# Substitutions in a minibinder against a molybdopterin synthase subunit

The target was the bacterial molybdopterin synthase sulfur carrier subunit.

Target sequence: MLEVLAMLITVQIPSSLRAECGGSAQLEVSAENVQQALDELQRTQPQLYRNVCDETGSLRKHMNLFVNESLLNRRDGPQTELRSGDTLFIMTAVSGG

Starting binder sequence: ENEEEDENVSASELLQARVYLKFLIYLLEQSDDPEKVYKDMSKRFTKDLANSKIVKKFLKLFKKVFKKFKAQ

Structure prediction before any mutation:
């Protein structure tokens, strides 16, 4: 049986959150849209996910997502289609300073 | 020798740097304290990217963006 991992997406993790996923600067997920990528992170990286989304699955206020160079709208962003080789950037608006 | 410096830079690191630059622009437009945004994002960008050549190149772009923002 062939694996159904057709859409390999790179997730880039900001340094402030890397401790929540074992120190990794990036992760790979299989996903066809942003919501599926977030769902996969919830399953495989729950500590990271908790910092990115709240209990309802909504993106936390200080978090922003890019697909490649496009900043995602909070409402319509989760439906954004992903293609193999795309990068999902997790960005935080909050500074440590 | 100043050969092929861009060949030591991965496409993913360049993409990341461009994303940080776009995020800087977004945050400057949202902020009551654009100088703090500029300083904080420059520091975070330096921490988040490992490649010093990309960091050096893009910090110049960060400065240009901030100067243009202030001039408006």
């Amino acid at each position: 049986m062939l694996e159904v991992l057709a859409m390999l997406i790179t997730v880039q993790i900001p340094s402030s959150l890397r401790a929540e996923c074992g120190g990794s600067a990036q992760l790979e997920v299989s996903a066809e849209n942003v919501q599926q990528a977030l769902d996969e992170l919830q399953r495989t990286q729950p500590q990271l996910y908790r910092n990115v989304c709240d209990e309802t699955g909504s993106l936390r206020k200080h978090m922003n997502l890019f697909v490649n160079e496009s900043l995602l709208n909070r409402r319509d962003g989760p439906q954004t289609e992903l293609r193999s080789g795309d990068t999902l950037f997790i960005m935080t608006a909050v500074s440590g300073g | 020798e100043n050969e092929e410096e861009d060949e030591n830079v991965s496409a993913s690191e360049l993409l990341q740097a461009r994303v940080y630059l776009k995020f800087l622009i977004y945050l400057l437009e949202q902020s009551d304290d654009p100088e703090k945004v500029y300083k904080d994002m420059s520091k975070r960008f330096t921490k988040d990217l490992a490649n010093s050549k990309i960091v050096k190149k893009f910090l110049k772009l960060f400065k240009k963006v901030f100067k243009k923002f202030k001039a408006q």

All structures and outcomes here came from computational prediction, and none was confirmed by experiment.

## 1. p.Arg44Tyr

The substitution p.Arg44Tyr, in the binder's second helix, left predicted binding about the same. Arginine had rested against target Thr92 and hydrogen-bonded to its backbone. Tyrosine lay against target Val94 instead, as did binder Asp40, so new packing may have offset the lost bond. The starting design remained the parent.

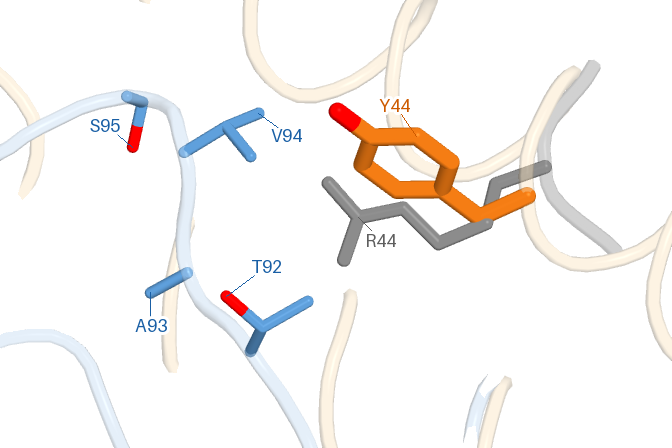
Substitution p.Arg44Tyr near target Thr92 and Val94, with the old side chain gray, the new one orange and target residues blue. Each close-up shows one of several predicted models, with close polar atoms joined by dashes; a bond that most other predictions lack is treated as absent in the text.

## 2. p.Arg44Gln

At the same position, p.Arg44Gln was expected to enhance affinity, and the variant became the parent. The shorter, neutral glutamine only grazed target Thr92 and Val94, while binder Asp48 gained contact with target Pro14. Removing a long side chain without adding a bulky ring may have let the helix settle more favorably.

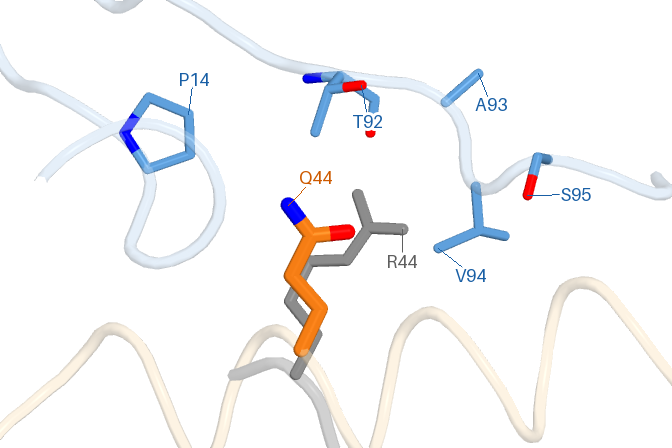
Substitution p.Arg44Gln with target Pro14, Thr92 and Val94.

## 3. p.Tyr26Glu

In the first helix, p.Tyr26Glu was predicted to impair binding and was dropped. Both side chains reached target Leu71, but a carboxylate is probably a poorer partner for leucine than an aromatic ring. Binder Lys22 also lost contact with target Phe66.

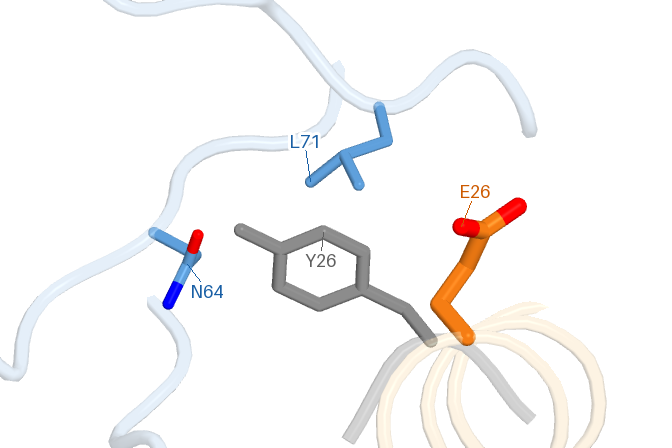
Substitution p.Tyr26Glu beside target Asn64 and Leu71.

## 4. p.Lys36Tyr

Expected affinity hardly moved with p.Lys36Tyr, and the parent was kept. The second-helix lysine had only brushed target Ser95, and tyrosine found no lasting partner, suggesting that little depended on this peripheral position.

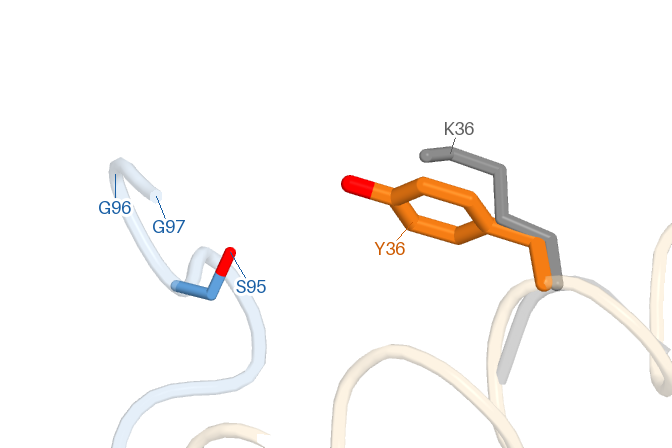
Substitution p.Lys36Tyr near target Ser95, Gly96 and Gly97.

## 5. p.Tyr20His

With p.Tyr20His the design was more likely to bind, by the model, and it became the parent. Both rings lay against target Met91 from the first helix, so the contacts did not explain the gain. The smaller imidazole may simply have fitted better beside the methionine.

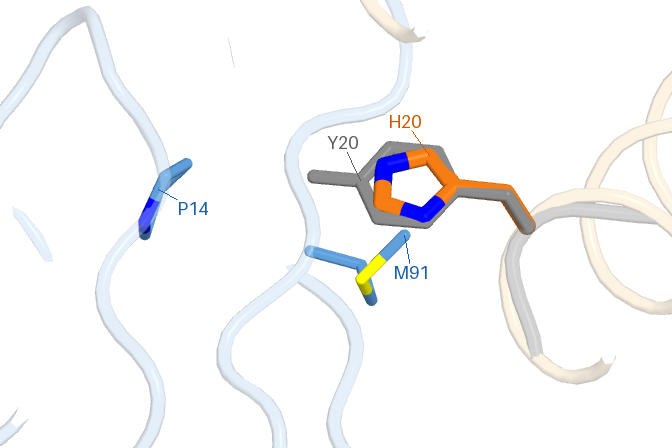
Substitution p.Tyr20His with target Pro14 and Met91.

## 6. p.Gln16Thr, p.Val19Leu and p.Met41Pro

Together, p.Gln16Thr, p.Val19Leu and p.Met41Pro made the design far less likely to bind, by the model, and were discarded. In the parent, Gln16 had met target Gln12 and Phe89, Val19 had nestled among target Phe66, Glu69, Phe89 and Met91, and Met41 had skimmed target Thr92 and Ala93.

The variant could not be placed reliably on the target. Proline may have disrupted the second helix, or leucine may have crowded the interface, but the trial could not separate the causes.

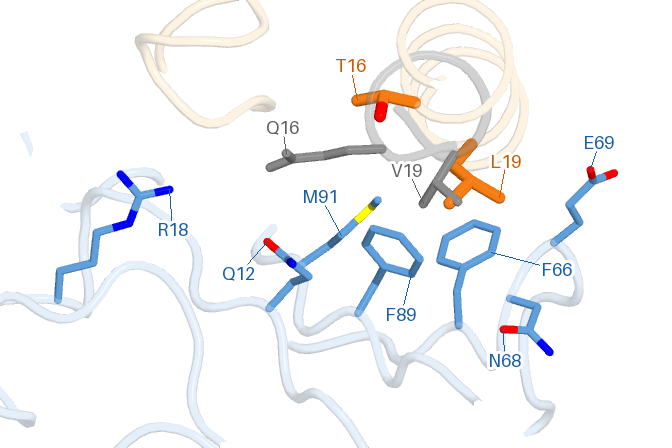
Substitutions p.Val19Leu and p.Gln16Thr near target Gln12, Phe66, Phe89 and Met91.

## 7. p.Lys22Glu

The charge reversal p.Lys22Glu was expected to reduce affinity sharply and was rejected. From the first helix, lysine had formed a salt bridge with target Glu69 and a hydrogen bond to its backbone, while leaning on target Phe66. Glutamate kept the Phe66 contact but put negative charge next to Glu69, and binder Gln16 lost target Gln12. Exchanging attraction for repulsion was the likely cause.

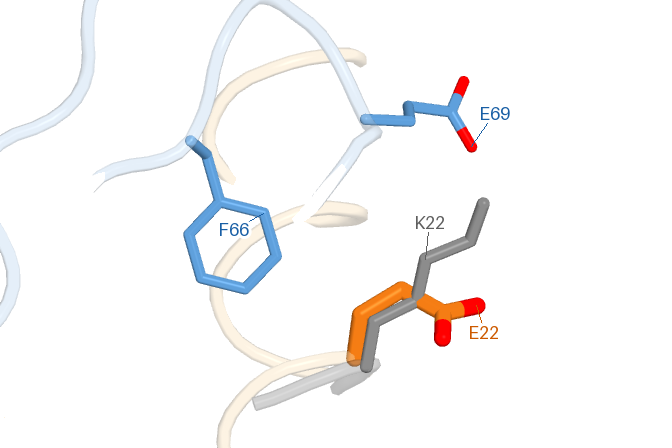
Substitution p.Lys22Glu beside target Phe66 and Glu69.

## 8. p.Leu15Tyr

Introducing p.Leu15Tyr was predicted to impair binding severely, so the parent stood. Tyrosine retained leucine's contacts with target Asn68, Glu69 and Phe89 and added a hydrogen bond to Asn68. However, binder Val19 parted from target Met91, and binder Gln16 from target Gln12. The larger ring may have displaced the first helix, costing more than the new bond returned.

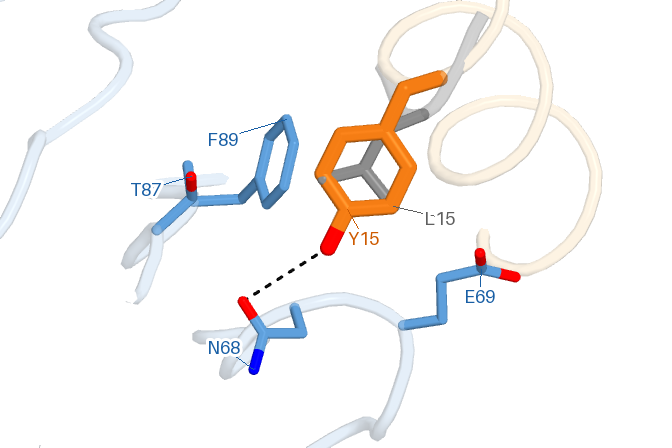
Substitution p.Leu15Tyr among target Asn68, Glu69, Thr87 and Phe89.

## 9. p.Val19Leu, p.Phe23Leu and p.Tyr26Phe

The first-helix set p.Val19Leu, p.Phe23Leu and p.Tyr26Phe was expected to reduce affinity greatly and was not kept. Binder positions 19 and 26 held their partners. Leu23 still met target Asn64, Phe66 and Met91, but reached Leu71 instead of Thr92 and Ala93. Binder Gln16 lost target Gln12 and Phe89, and binder Arg18 no longer nestled against target Glu69.

Although no substitution was isolated, the result suggested that this hydrophobic surface required particular shapes as well as nonpolar chemistry.

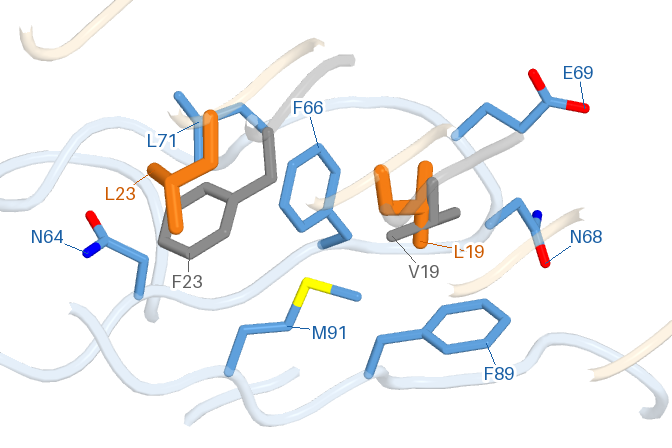
Substitutions p.Phe23Leu and p.Val19Leu facing target Asn64, Phe66, Leu71, Phe89 and Met91.

## 10. p.His20Gln

After p.His20Gln the design was less likely to bind, by the model, and histidine was retained. Glutamine still touched target Met91, but binder Lys22 lost its hydrogen bond to the backbone of target Glu69, and binder Gln44 lost one it had by then formed to the backbone of target Thr92. A compact ring may have seated the binder better than either flexible glutamine or larger tyrosine.

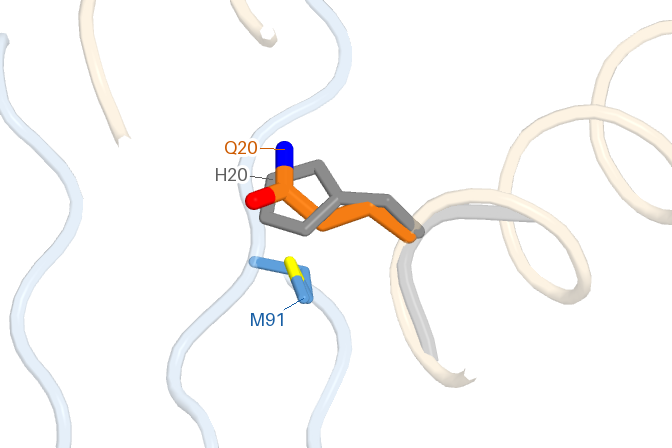
Substitution p.His20Gln against target Met91.

## 11. p.Arg18Asp, p.Leu27Ser and p.Asp48Ala

Combining p.Arg18Asp, p.Leu27Ser and p.Asp48Ala was predicted to impair binding heavily, and the set was discarded. Binder positions 18 and 22 both lost their salt bridges to target Glu69. Ser27 gave up leucine's contact with target Ala93. Ala48, in the second helix, lacked aspartate's hydrogen bonds to target Ser15 and target Arg18, and binder Gln16 lost target Gln12. With so much removed at once, no single substitution could be blamed.

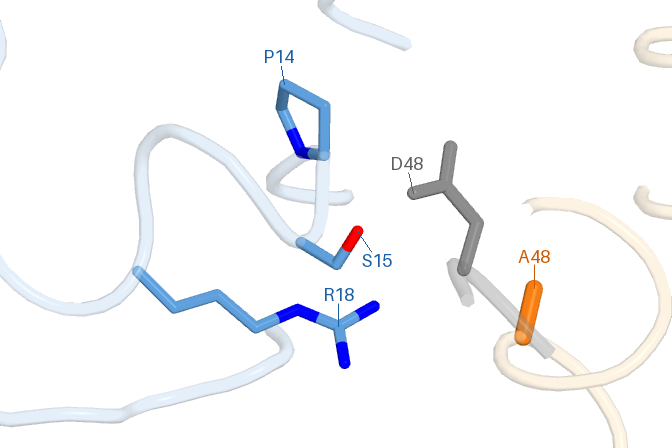
Substitution p.Asp48Ala near target Pro14, Ser15 and Arg18.

## 12. p.Lys47Met

By the model, p.Lys47Met left the design about as likely to bind, and the parent was unchanged. Both side chains only skirted target Ser15 and Arg18, so the charge at this second-helix position appeared to matter little.

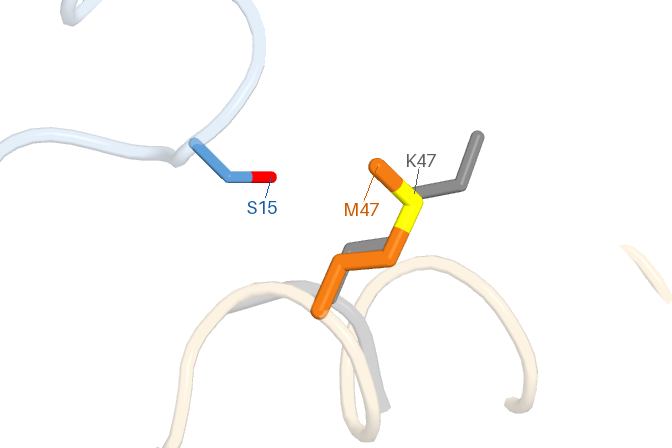
Substitution p.Lys47Met near target Ser15.

## 13. p.Gln16Gly

Removing a side chain with p.Gln16Gly had little effect on expected affinity, and the parent stayed. Glutamine had lain against target Gln12 and Phe89, whereas glycine kept only a faint contact with Phe89. Those glutamine contacts were apparently dispensable.

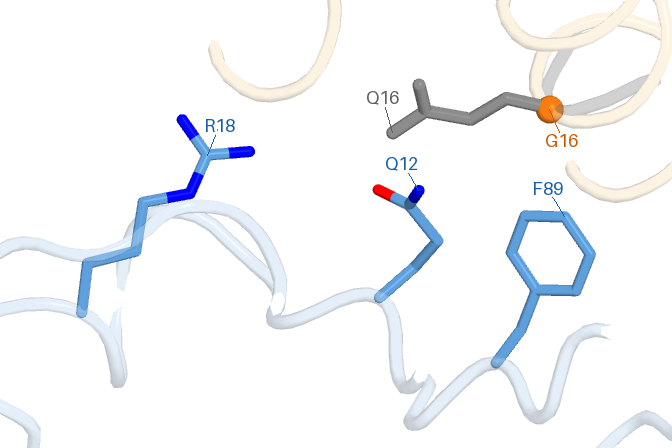
Substitution p.Gln16Gly with target Gln12, Arg18 and Phe89.

## 14. p.Gln16Asn, p.Leu27Gln and p.Phe45Leu

Jointly, p.Gln16Asn, p.Leu27Gln and p.Phe45Leu were predicted to improve binding, and all were carried into the new parent. Asn16 kept target Phe89 but released Gln12. Gln27 preserved leucine's contact with target Ala93 and added a hydrogen bond to the backbone of target Val94, which binder Val37 now also touched. Binder position 45 made no persistent target contact in either form.

An amide suits the exposed backbone of a loop, making the new bond a plausible contributor, but credit belonged to the set.

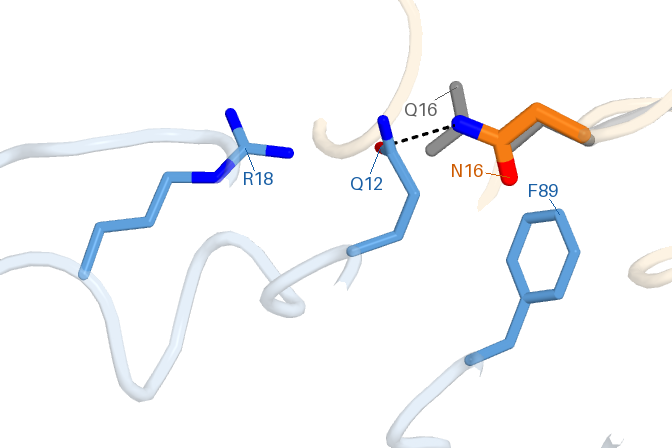
Substitution p.Gln16Asn with target Gln12, Arg18 and Phe89.

## 15. p.Lys36Tyr, p.Asp40Glu and p.Lys47Glu

The second-helix combination p.Lys36Tyr, p.Asp40Glu and p.Lys47Glu left predicted binding essentially level and was not adopted. Tyr36 gained contact with target Val94 and Ser95, Glu40 kept aspartate's contact with Val94, and Glu47 remained marginal to target Ser15 and Arg18. Extra packing at this edge brought no evident net benefit.

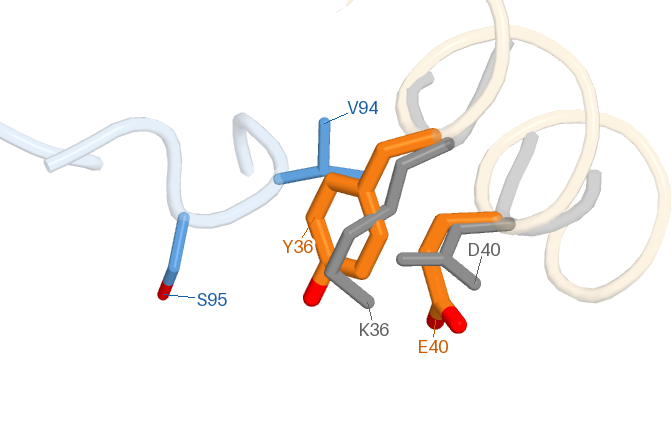
Substitutions p.Lys36Tyr and p.Asp40Glu beside target Val94 and Ser95.

## 16. p.Asp40Glu

On its own, p.Asp40Glu was expected to leave affinity much as it was, so the parent was retained. Both acids touched target Val94, and binder Lys36 now did too. The position seemed to tolerate either length.

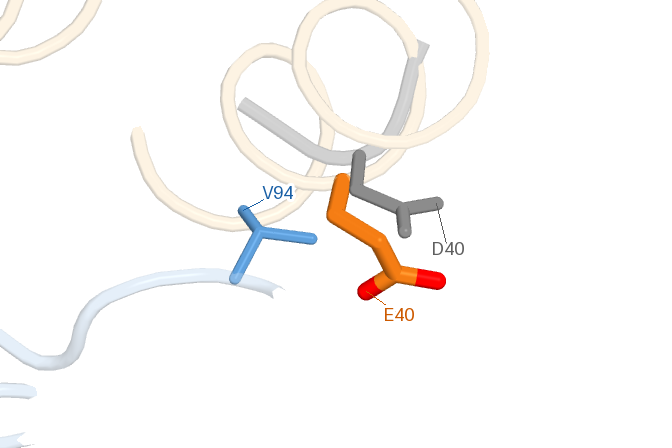
Substitution p.Asp40Glu against target Val94.

## 17. p.Gln30His

No appreciable change in predicted binding followed p.Gln30His, which was set aside. Neither side chain at this first-helix position engaged the target consistently, in keeping with the neutral result.

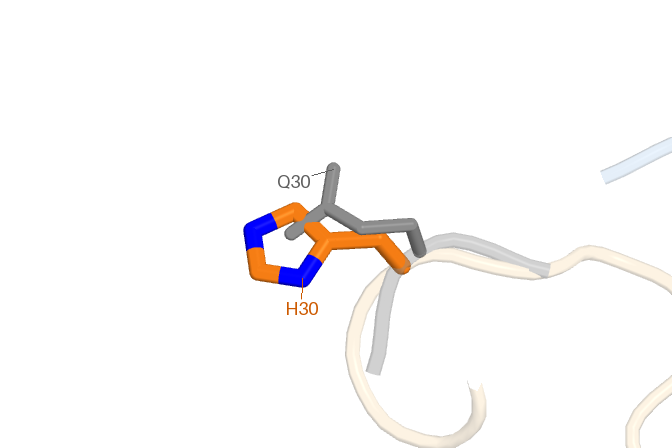
Substitution p.Gln30His, with no target residue close enough to be drawn.

## 18. p.Glu5Ala, p.Gln30His and p.Ala50Pro

With p.Glu5Ala, p.Gln30His and p.Ala50Pro, the design was about as likely to bind, by the model, and the parent stood. None of these positions held the target before or after, and the proline fell in a loop, where it is often tolerated. Binder Lys22 lost its hydrogen bond to the backbone of target Glu69 but kept the salt bridge, suggesting that its charge mattered more.

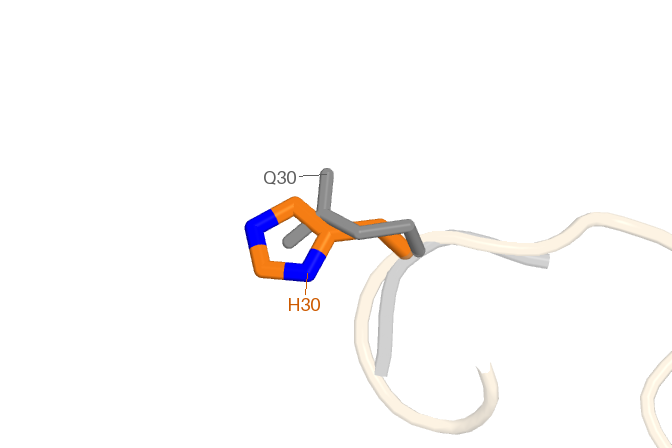
Substitution p.Gln30His, with no target residue within drawing range.

## 19. p.His20Tyr, p.Gln27Leu and p.Lys47Glu

The set p.His20Tyr, p.Gln27Leu and p.Lys47Glu was expected to reduce affinity markedly and was rejected. Tyr20 still met target Met91, and Glu47 only brushed target Ser15. Leu27 kept target Ala93 but could not make glutamine's hydrogen bond to target Val94. Binder Val37 and Met41 also lost Val94, and binder Asp48 lost its backbone hydrogen bond to target Arg18.

The loss agreed with the earlier advantage of histidine and with a role for Gln27, though their shares remained unresolved.

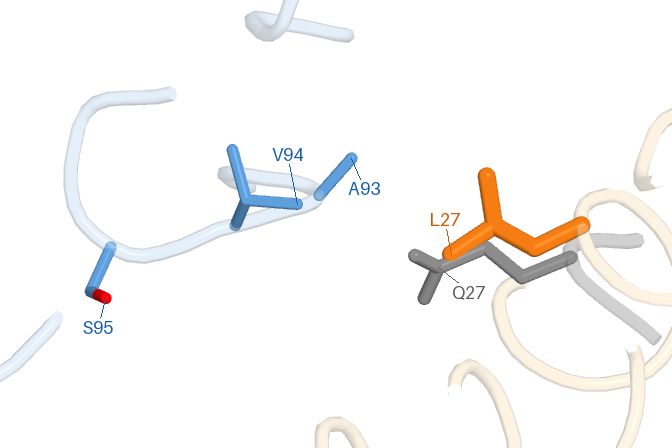
Substitution p.Gln27Leu beside target Ala93, Val94 and Ser95.

## The final design and what the target favored

The best design was the parent established in trial 14, carrying p.Gln16Asn, p.Tyr20His, p.Leu27Gln, p.Arg44Gln and p.Phe45Leu. By the model it was far more likely to bind than the starting design, and its interface was predicted with confidence.

Final binder sequence: ENEEEDENVSASELLNARVHLKFLIYQLEQSDDPEKVYKDMSKQLTKDLANSKIVKKFLKLFKKVFKKFKAQ

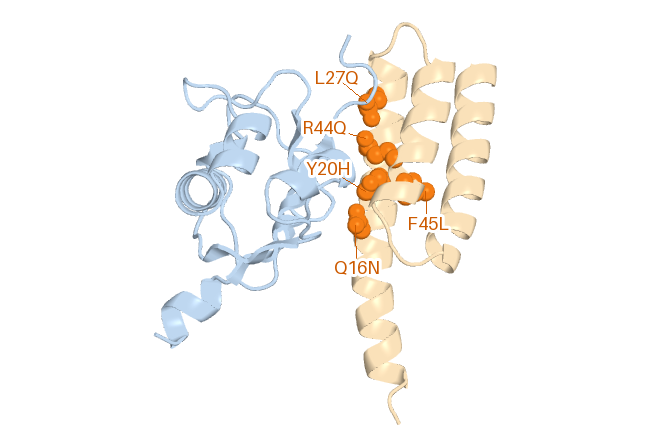
The final complex, with the target pale blue, the binder pale orange and side chains differing from the start as orange spheres.

The predictions favored a first helix that fitted closely over target Phe66, Phe89 and Met91, using binder Leu15, Val19 and Phe23, with a compact histidine ring at position 20. Aromatic Tyr26 covered target Leu71, and positively charged binder Arg18 and Lys22 paired with target Glu69.

Around this core, the favored design used polar side chains for hydrogen bonding: Gln27 to the backbone of target Val94, Gln44 to that of target Thr92, and Asp48 to target Ser15. Binder positions 16, 30, 36, 40 and 47 tolerated some variation. The preferences at binder positions 18, 19, 23, 27 and 48 were less certain, resting on contacts and combined substitutions.

The predictions argued against negative charge facing target Glu69 or Leu71, a bulky ring at binder position 15, reshaping several core residues together and, more tentatively, proline within the second helix.